# Mutational analysis of a nanobody designed against RsfS

The target was the ribosomal silencing factor RsfS from Moorellales.

Target sequence: MSDILDLAQVVAKAALDKKARDVVILKMDDVTIITDYFVLCTATNRTQAQAIAGNIEHEMKDRDLKVLSREGLREATWILLDYGSVVIHIFQEDMRRFYDLETLWGDATKIEVETELIDF

Starting nanobody, numbered sequentially along the chain: QVQLQESGGGLVQAGGSLRLSCAASGTISGILNMGWYRQAPGKERELVAGILLDGRLIYADSVKGRFTISRDNAKNTVYLQMNSLKPEDTAVYYCAVIYGNPSRPLPPDIYWGQGTQVTVSS

Predicted structure:
Amino acid sequence: MSDILDLAQVVAKAALDKKARDVVILKMDDVTIITDYFVLCTATNRTQAQAIAGNIEHEMKDRDLKVLSREGLREATWILLDYGSVVIHIFQEDMRRFYDLETLWGDATKIEVETELIDF
Amino acid sequence: QVQLQESGGGLVQAGGSLRLSCAASGTISGILNMGWYRQAPGKERELVAGILLDGRLIYADSVKGRFTISRDNAKNTVYLQMNSLKPEDTAVYYCAVIYGNPSRPLPPDIYWGQGTQVTVSS
Repeated sequence: MSDILDLAQVVAKAALDKKARDVVILKMDDVTIITDYFVLCTATNRTQAQAIAGNIEHEMKDRDLKVLSREGLREATWILLDYGSVVIHIFQEDMRRFYDLETLWGDATKIEVETELIDF
Repeated sequence: QVQLQESGGGLVQAGGSLRLSCAASGTISGILNMGWYRQAPGKERELVAGILLDGRLIYADSVKGRFTISRDNAKNTVYLQMNSLKPEDTAVYYCAVIYGNPSRPLPPDIYWGQGTQVTVSS
């Protein structure tokens, strides 16, 4: 595991596997020193948001990566999974629109999500 | 820390109007997006309207053309003008604020008001 971007892509694809919408990777390393990438995605309801979070954690566990912190898992209007170099944001639709993280961090570069699976 | 105080709720007949206000106090320099959510009994809290930092306005489809959101930055107050009210608009209305420091590496917080009841009778 030699590339943090490849990890962000794995996360994004894990979200897509659970039918997440509006999946976006933001390159944060020019904006902050604490993390390299945000992965944003949208769920239609609480159950899907929790399923996306669970699938991401499963993929990360298979790579021997332990989540540093979890926020919002119960309410699931906005779930945060912090892995240090990659931070995942799972929103329900209304919160995605209102939070509008892409605009608030408009200086961050958007990275295109690859649609083919990548093993690493 | 930010505190939010809603006012303007009440009972109104269908077809009527109400104007909600939400005044923010505390460390207001971190206020970014402001808006309104509502929650009817037995339902999930839902976005009604928002005003984003860049000036864009967002509305739920169910309220477009009837509700108008506005913001007075000098008073750190957001308003919701609600016209042509329907019984389906009955809910507790919550002021919401996205709060953060753009130079901080962590995601912004969301703050909620205590809520104000709006009841629309037929």

All structures and binding outcomes were computed, and none was measured experimentally.

## 1. Leu52Arg

Leu52Arg, in the nanobody's CDR2, was predicted to be strongly deleterious. The leucine had rested against target Phe98 and Asp100, whereas the variant could not be placed reliably. Although arginine might pair with the aspartate, its long, charged side chain probably fitted this spot poorly.

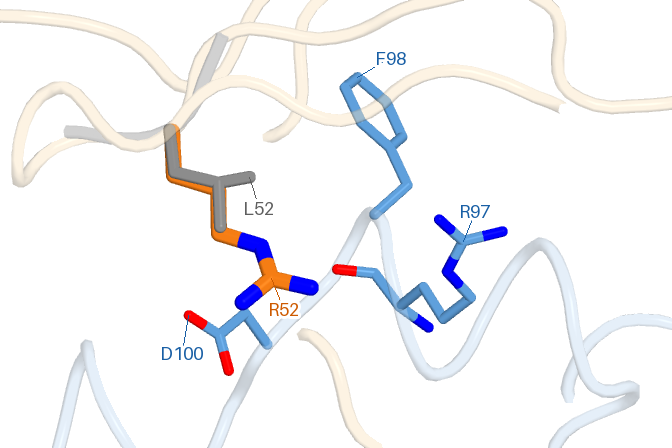
Leu52Arg overlaid on the earlier pose, with the old side chain in gray, the new in orange and target Arg97, Phe98 and Asp100 in blue. In every panel, a dashed line is a polar contact in that particular model; some don't hold up in repeat predictions, and the text doesn't count them.

## 2. Asp54Thr

The CDR2 mutation Asp54Thr was predicted to diminish binding. The aspartate had touched target Thr103 while lying near the like-charged Asp100. Removing that repulsion might have helped, but the modelled complex became uncertain, for reasons the contacts did not reveal.

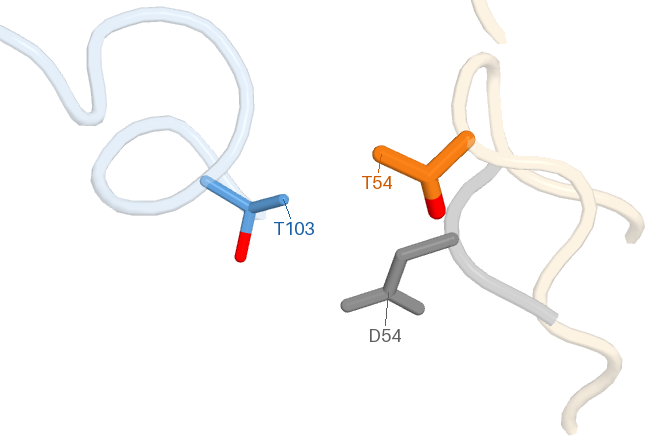
Asp54Thr beside target Thr103.

## 3. Pro105Ile and Pro107Arg

Together, Pro105Ile and Pro107Arg in CDR3 gave a large predicted gain. Ile105 kept the proline's contact with target Ile34 and also reached target Trp105. Pro107 had lain against target Trp78, Leu80 and His89; arginine retained Leu80 and formed salt bridges with Glu71 and Asp82. Nanobody Leu106 also engaged target Ile34, while nanobody Ile58 lost target Phe98.

Charge pairing with the target's acidic strand residues and added hydrophobic contact were both plausible causes, but neither mutation was tested alone. This variant became the incumbent, the best design so far.

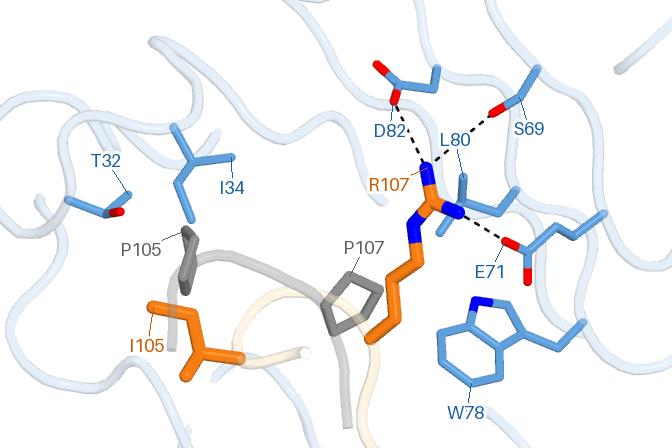
Pro105Ile and Pro107Arg with target Ile34, Glu71, Trp78, Leu80 and Asp82.

## 4. Ile98Val and Leu106Tyr

Combining Ile98Val and Leu106Tyr in CDR3 produced a predicted loss. Valine preserved the contacts with target Phe98 and Tyr99. Leu106 had met target Ile34, Thr35 and Phe38; tyrosine gave up Thr35, reached Leu80 and Val87, and hydrogen-bonded to Asp82. However, nanobody Ile105 lost target Trp105, and nanobody Trp112 lost target Met95. These losses may have outweighed the additions, though the comparison could not separate the mutations.

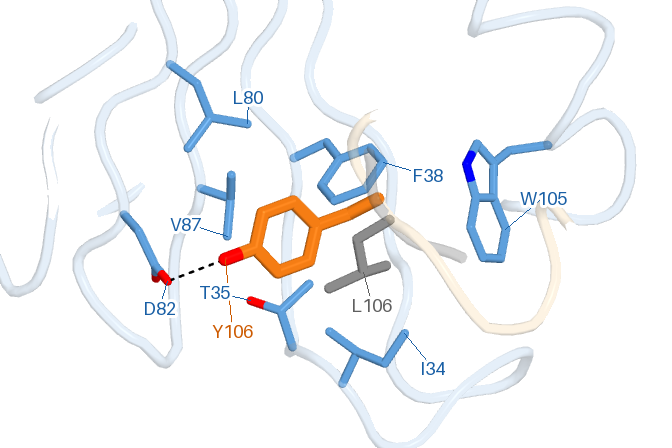
Leu106Tyr among target Ile34, Thr35, Phe38, Leu80, Asp82 and Val87.

## 5. Ile110Leu

Ile110Leu, in CDR3, was predicted to diminish binding sharply. Isoleucine had nestled against target Met95 and Phe98, but its isomer yielded no dependable complex. Since the two are similarly hydrophobic, side-chain shape probably mattered.

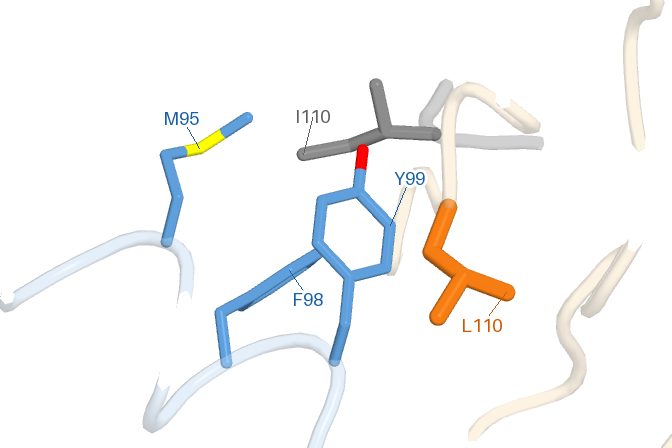
Ile110Leu near target Met95, Phe98 and Tyr99.

## 6. Gly35Phe and Leu106Phe

Gly35Phe in CDR1, paired with Leu106Phe in CDR3, brought a large predicted loss. Gly35 had only grazed target Phe98, while Leu106 had contacted target Ile34, Thr35 and Phe38. The variant's position was unresolved. Either ring could have caused crowding, particularly the one replacing glycine.

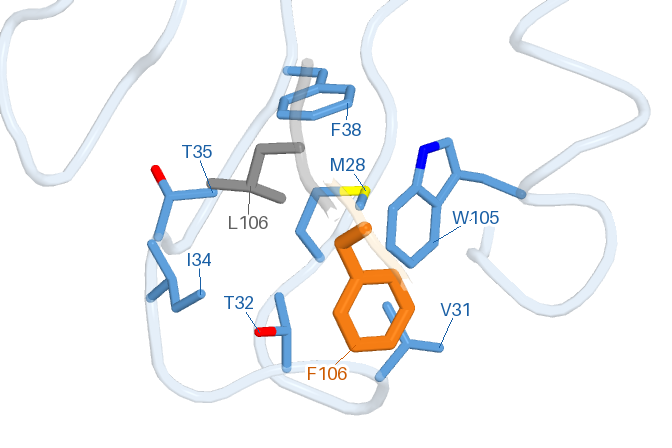
Leu106Phe superimposed on the earlier pose, near target Ile34, Thr35 and Phe38.

## 7. Ala96Asp

At the base of CDR3, Ala96Asp was predicted to be highly deleterious. Alanine had touched target Phe98, and with aspartate no reliable arrangement emerged. Burying an unpaired charge against an aromatic ring would probably be costly.

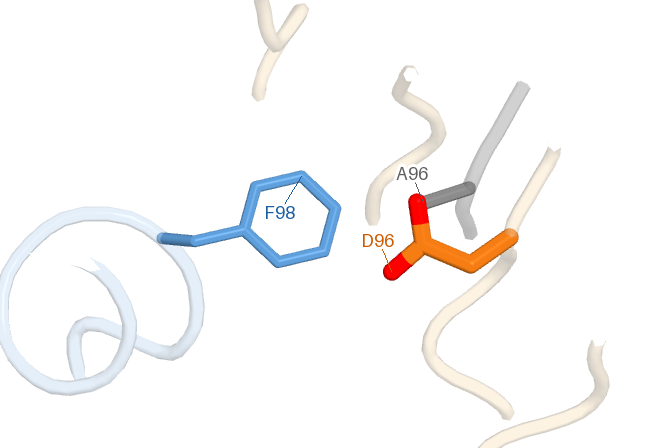
Ala96Asp beside target Phe98.

## 8. Tyr59Leu

A predicted loss followed Tyr59Leu in CDR2. The tyrosine's backbone had hydrogen-bonded to target Arg97, which leucine merely brushed. Because leucine has the same backbone groups, the aromatic side chain may have helped position this segment.

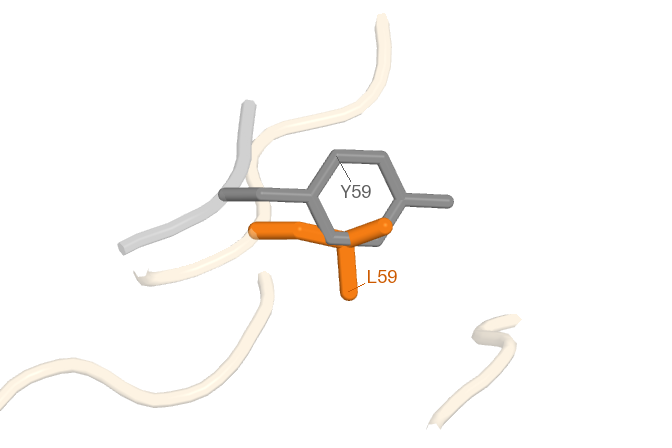
Tyr59Leu, with no target residue close enough to be drawn.

## 9. Leu52Val

Leu52Val was predicted to diminish binding greatly. The incumbent's leucine lay against target Asp100, whereas valine made only glancing contact with Arg97, Phe98 and Asp100. Nanobody Asp54 was no longer near target Asp100, but any electrostatic relief did not compensate. Taken with the arginine variant, this suggested a need for an uncharged side chain of leucine's reach.

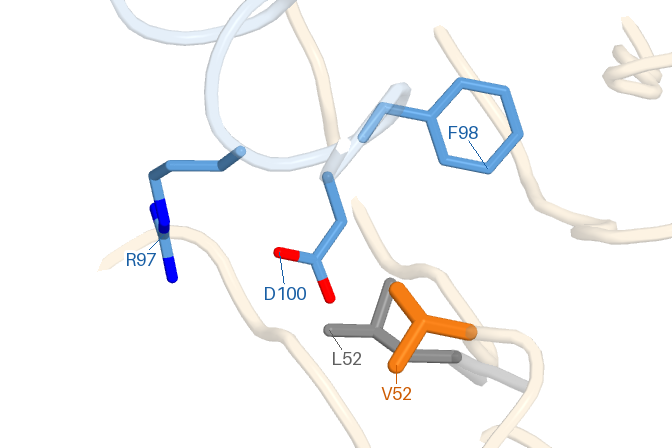
Leu52Val with target Arg97, Phe98 and Asp100.

## 10. Ile110Thr

Ile110Thr gave a large predicted loss. The contacts with target Met95 and Phe98 gave way to an uncertain model. Threonine branches like isoleucine but is smaller and polar; alongside the leucine result, this implied that both shape and hydrophobic bulk counted.

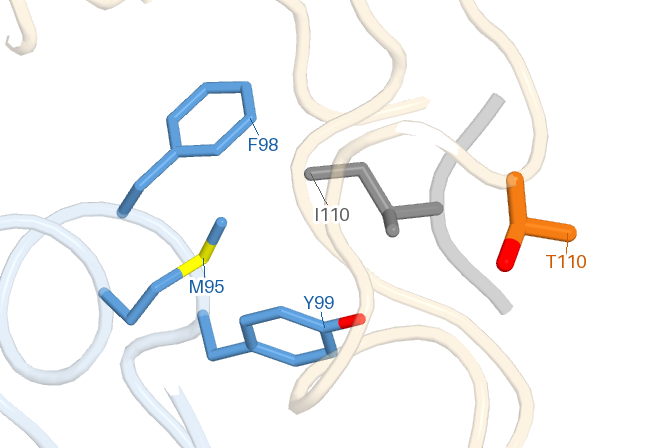
Ile110Thr laid onto the earlier pose, near target Met95, Phe98 and Tyr99.

## 11. Leu106Tyr

On its own, Leu106Tyr was predicted to be deleterious. Tyrosine kept target Ile34, Thr35 and Phe38, added Val87 and hydrogen-bonded to the Ile34 backbone. As in variant 4, however, nanobody Trp112 lost target Met95. The larger ring may have shifted the loop, so that richer local contact came at a cost elsewhere.

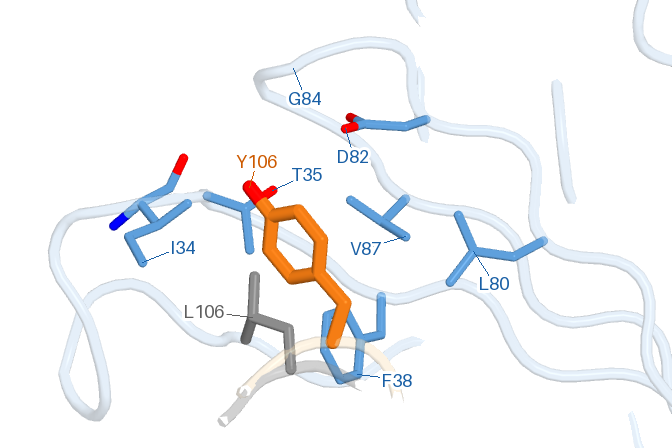
Leu106Tyr among target Ile34, Thr35, Phe38 and Val87.

## 12. Gly50Arg

The CDR2 mutation Gly50Arg was predicted to be severely deleterious. Glycine had sat at the edge of contact with target Phe98, and the arginine variant could not be located with confidence. The missing side chain probably left room that the target's ring needed.

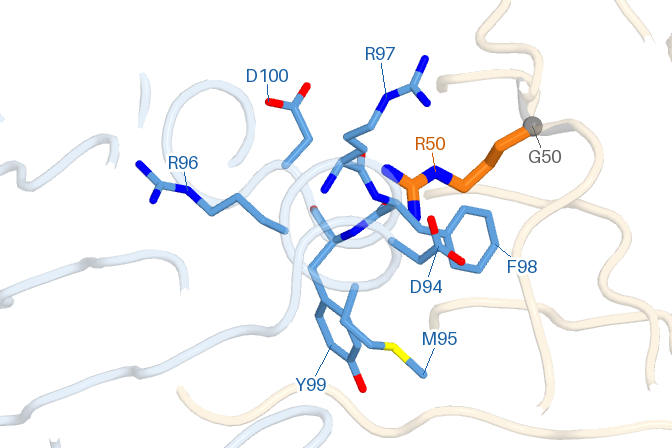
Gly50Arg superimposed on the earlier pose, with target residues Asp94 to Asp100.

## 13. Asn33Val

A large predicted loss accompanied Asn33Val in CDR1. Asparagine had hydrogen-bonded to the backbone of target Phe98 and Tyr99. Valine's side chain cannot form such bonds, which may explain why no well-defined complex was obtained.

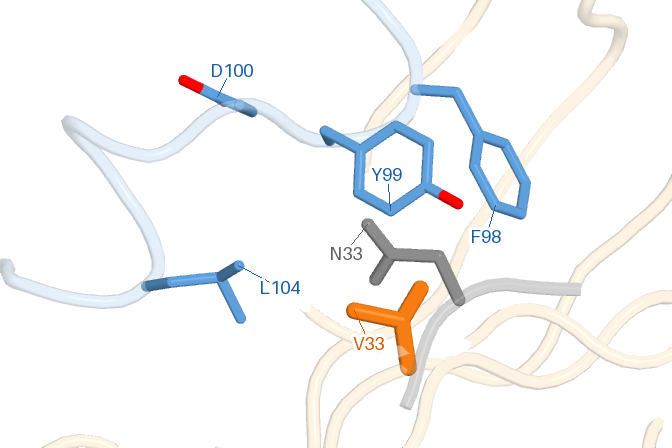
Asn33Val near target Phe98, Tyr99, Asp100 and Leu104.

## 14. Asp109Tyr and Ile110Val

Asp109Tyr with Ile110Val, both in CDR3, was predicted to diminish binding markedly. Aspartate had skimmed target Tyr99, and tyrosine found no consistent partner. Valine kept target Met95 but lost Phe98. Nanobody Pro102 gained target Trp105, while nanobody Ile105 lost both it and target Ile34, suggesting a rearranged loop. Shortening residue 110 was a plausible but unisolated cause.

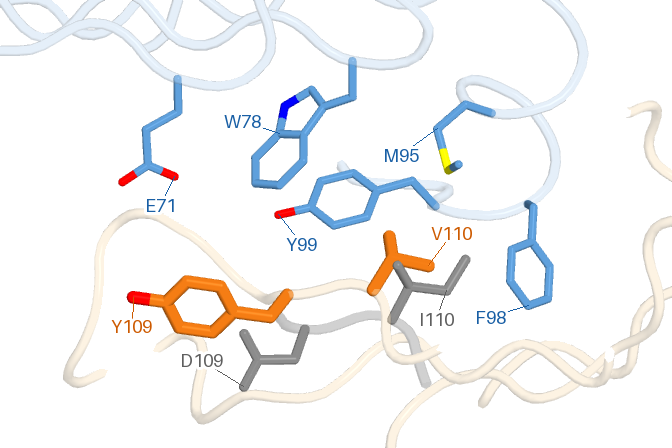
Asp109Tyr and Ile110Val with target Glu71, Trp78, Met95, Phe98 and Tyr99.

## 15. Asn33His and Tyr59Leu

Asn33His and Tyr59Leu were jointly predicted to be strongly deleterious. The incumbent's hydrogen bonds from these positions, to the target's Phe98 and Tyr99 backbone and to Arg97 respectively, could not be assessed in the uncertain model. Tyr59Leu alone had cost less, so histidine probably added harm. Although polar, its ring may not reproduce asparagine's bonding geometry.

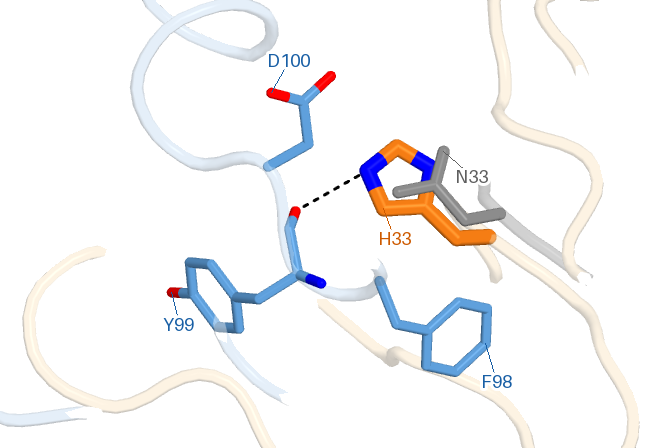
Asn33His near target Phe98, Tyr99 and Asp100.

## 16. Gly100Leu

Gly100Leu, in CDR3, was predicted to boost binding. Neither residue touched the target consistently, so the contacts did not explain the gain, although replacing a flexible glycine may have steadied the loop. This variant became the incumbent.

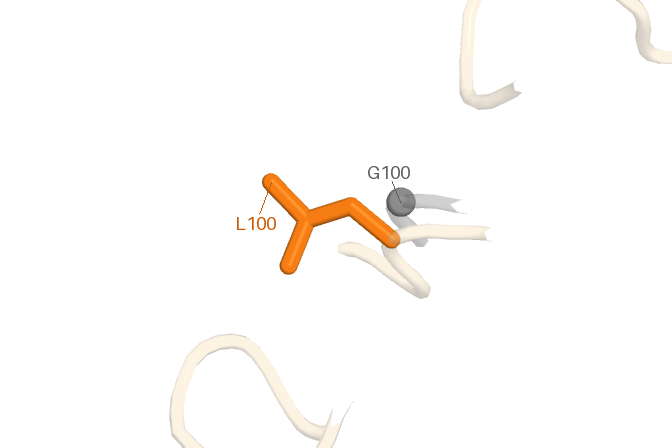
Gly100Leu, with no target residue near enough to be shown.

## The final design and what the target favored

The best design carried Gly100Leu, Pro105Ile and Pro107Arg. Its interface was confidently modelled, and its predicted binding was far better than that of the starting nanobody.

Final sequence: QVQLQESGGGLVQAGGSLRLSCAASGTISGILNMGWYRQAPGKERELVAGILLDGRLIYADSVKGRFTISRDNAKNTVYLQMNSLKPEDTAVYYCAVIYLNPSRILRPDIYWGQGTQVTVSS

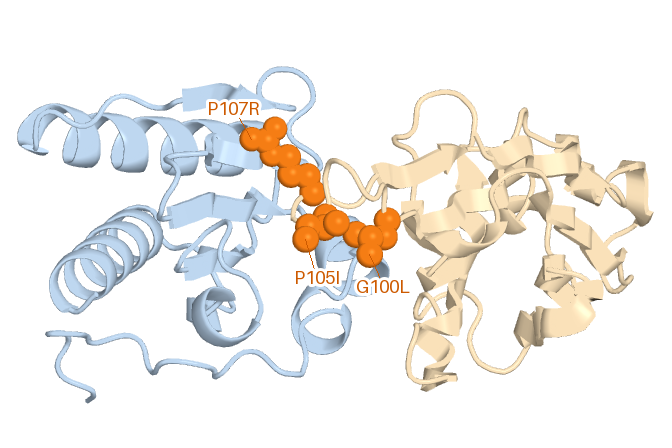
The final complex, with the target in pale blue, the nanobody in pale orange and the mutated side chains as orange spheres.

The predictions favored a close, largely hydrophobic fit around target Met95, Phe98 and Tyr99, supplied by nanobody Tyr37, Leu47, Ala96, Ile98, Ile110 and Trp112. Position 110 preferred isoleucine to every alternative tried, and the nearby glycines at 35 and 50 appeared best left small. Nanobody Asn33 and the backbones of Tyr59 and Pro108 provided hydrogen bonds to the target's Arg97–Tyr99 segment. Beside target Asp100 and Thr103, the models favored retaining nanobody Leu52 and Asp54, with Arg56 supplying a salt bridge and a hydrogen bond.

In CDR3, the predictions favored aliphatic side chains at 105 and 106 against target Ile34, together with arginine at 107 facing target Glu71 and Asp82. Nanobody Arg104 also paired with Glu71 in the final model, and leucine was preferred to glycine at position 100. The changes to avoid, according to these predictions, were added charge or bulk around target Phe98, tyrosine at nanobody position 106, and replacement of nanobody Asn33 or Tyr59.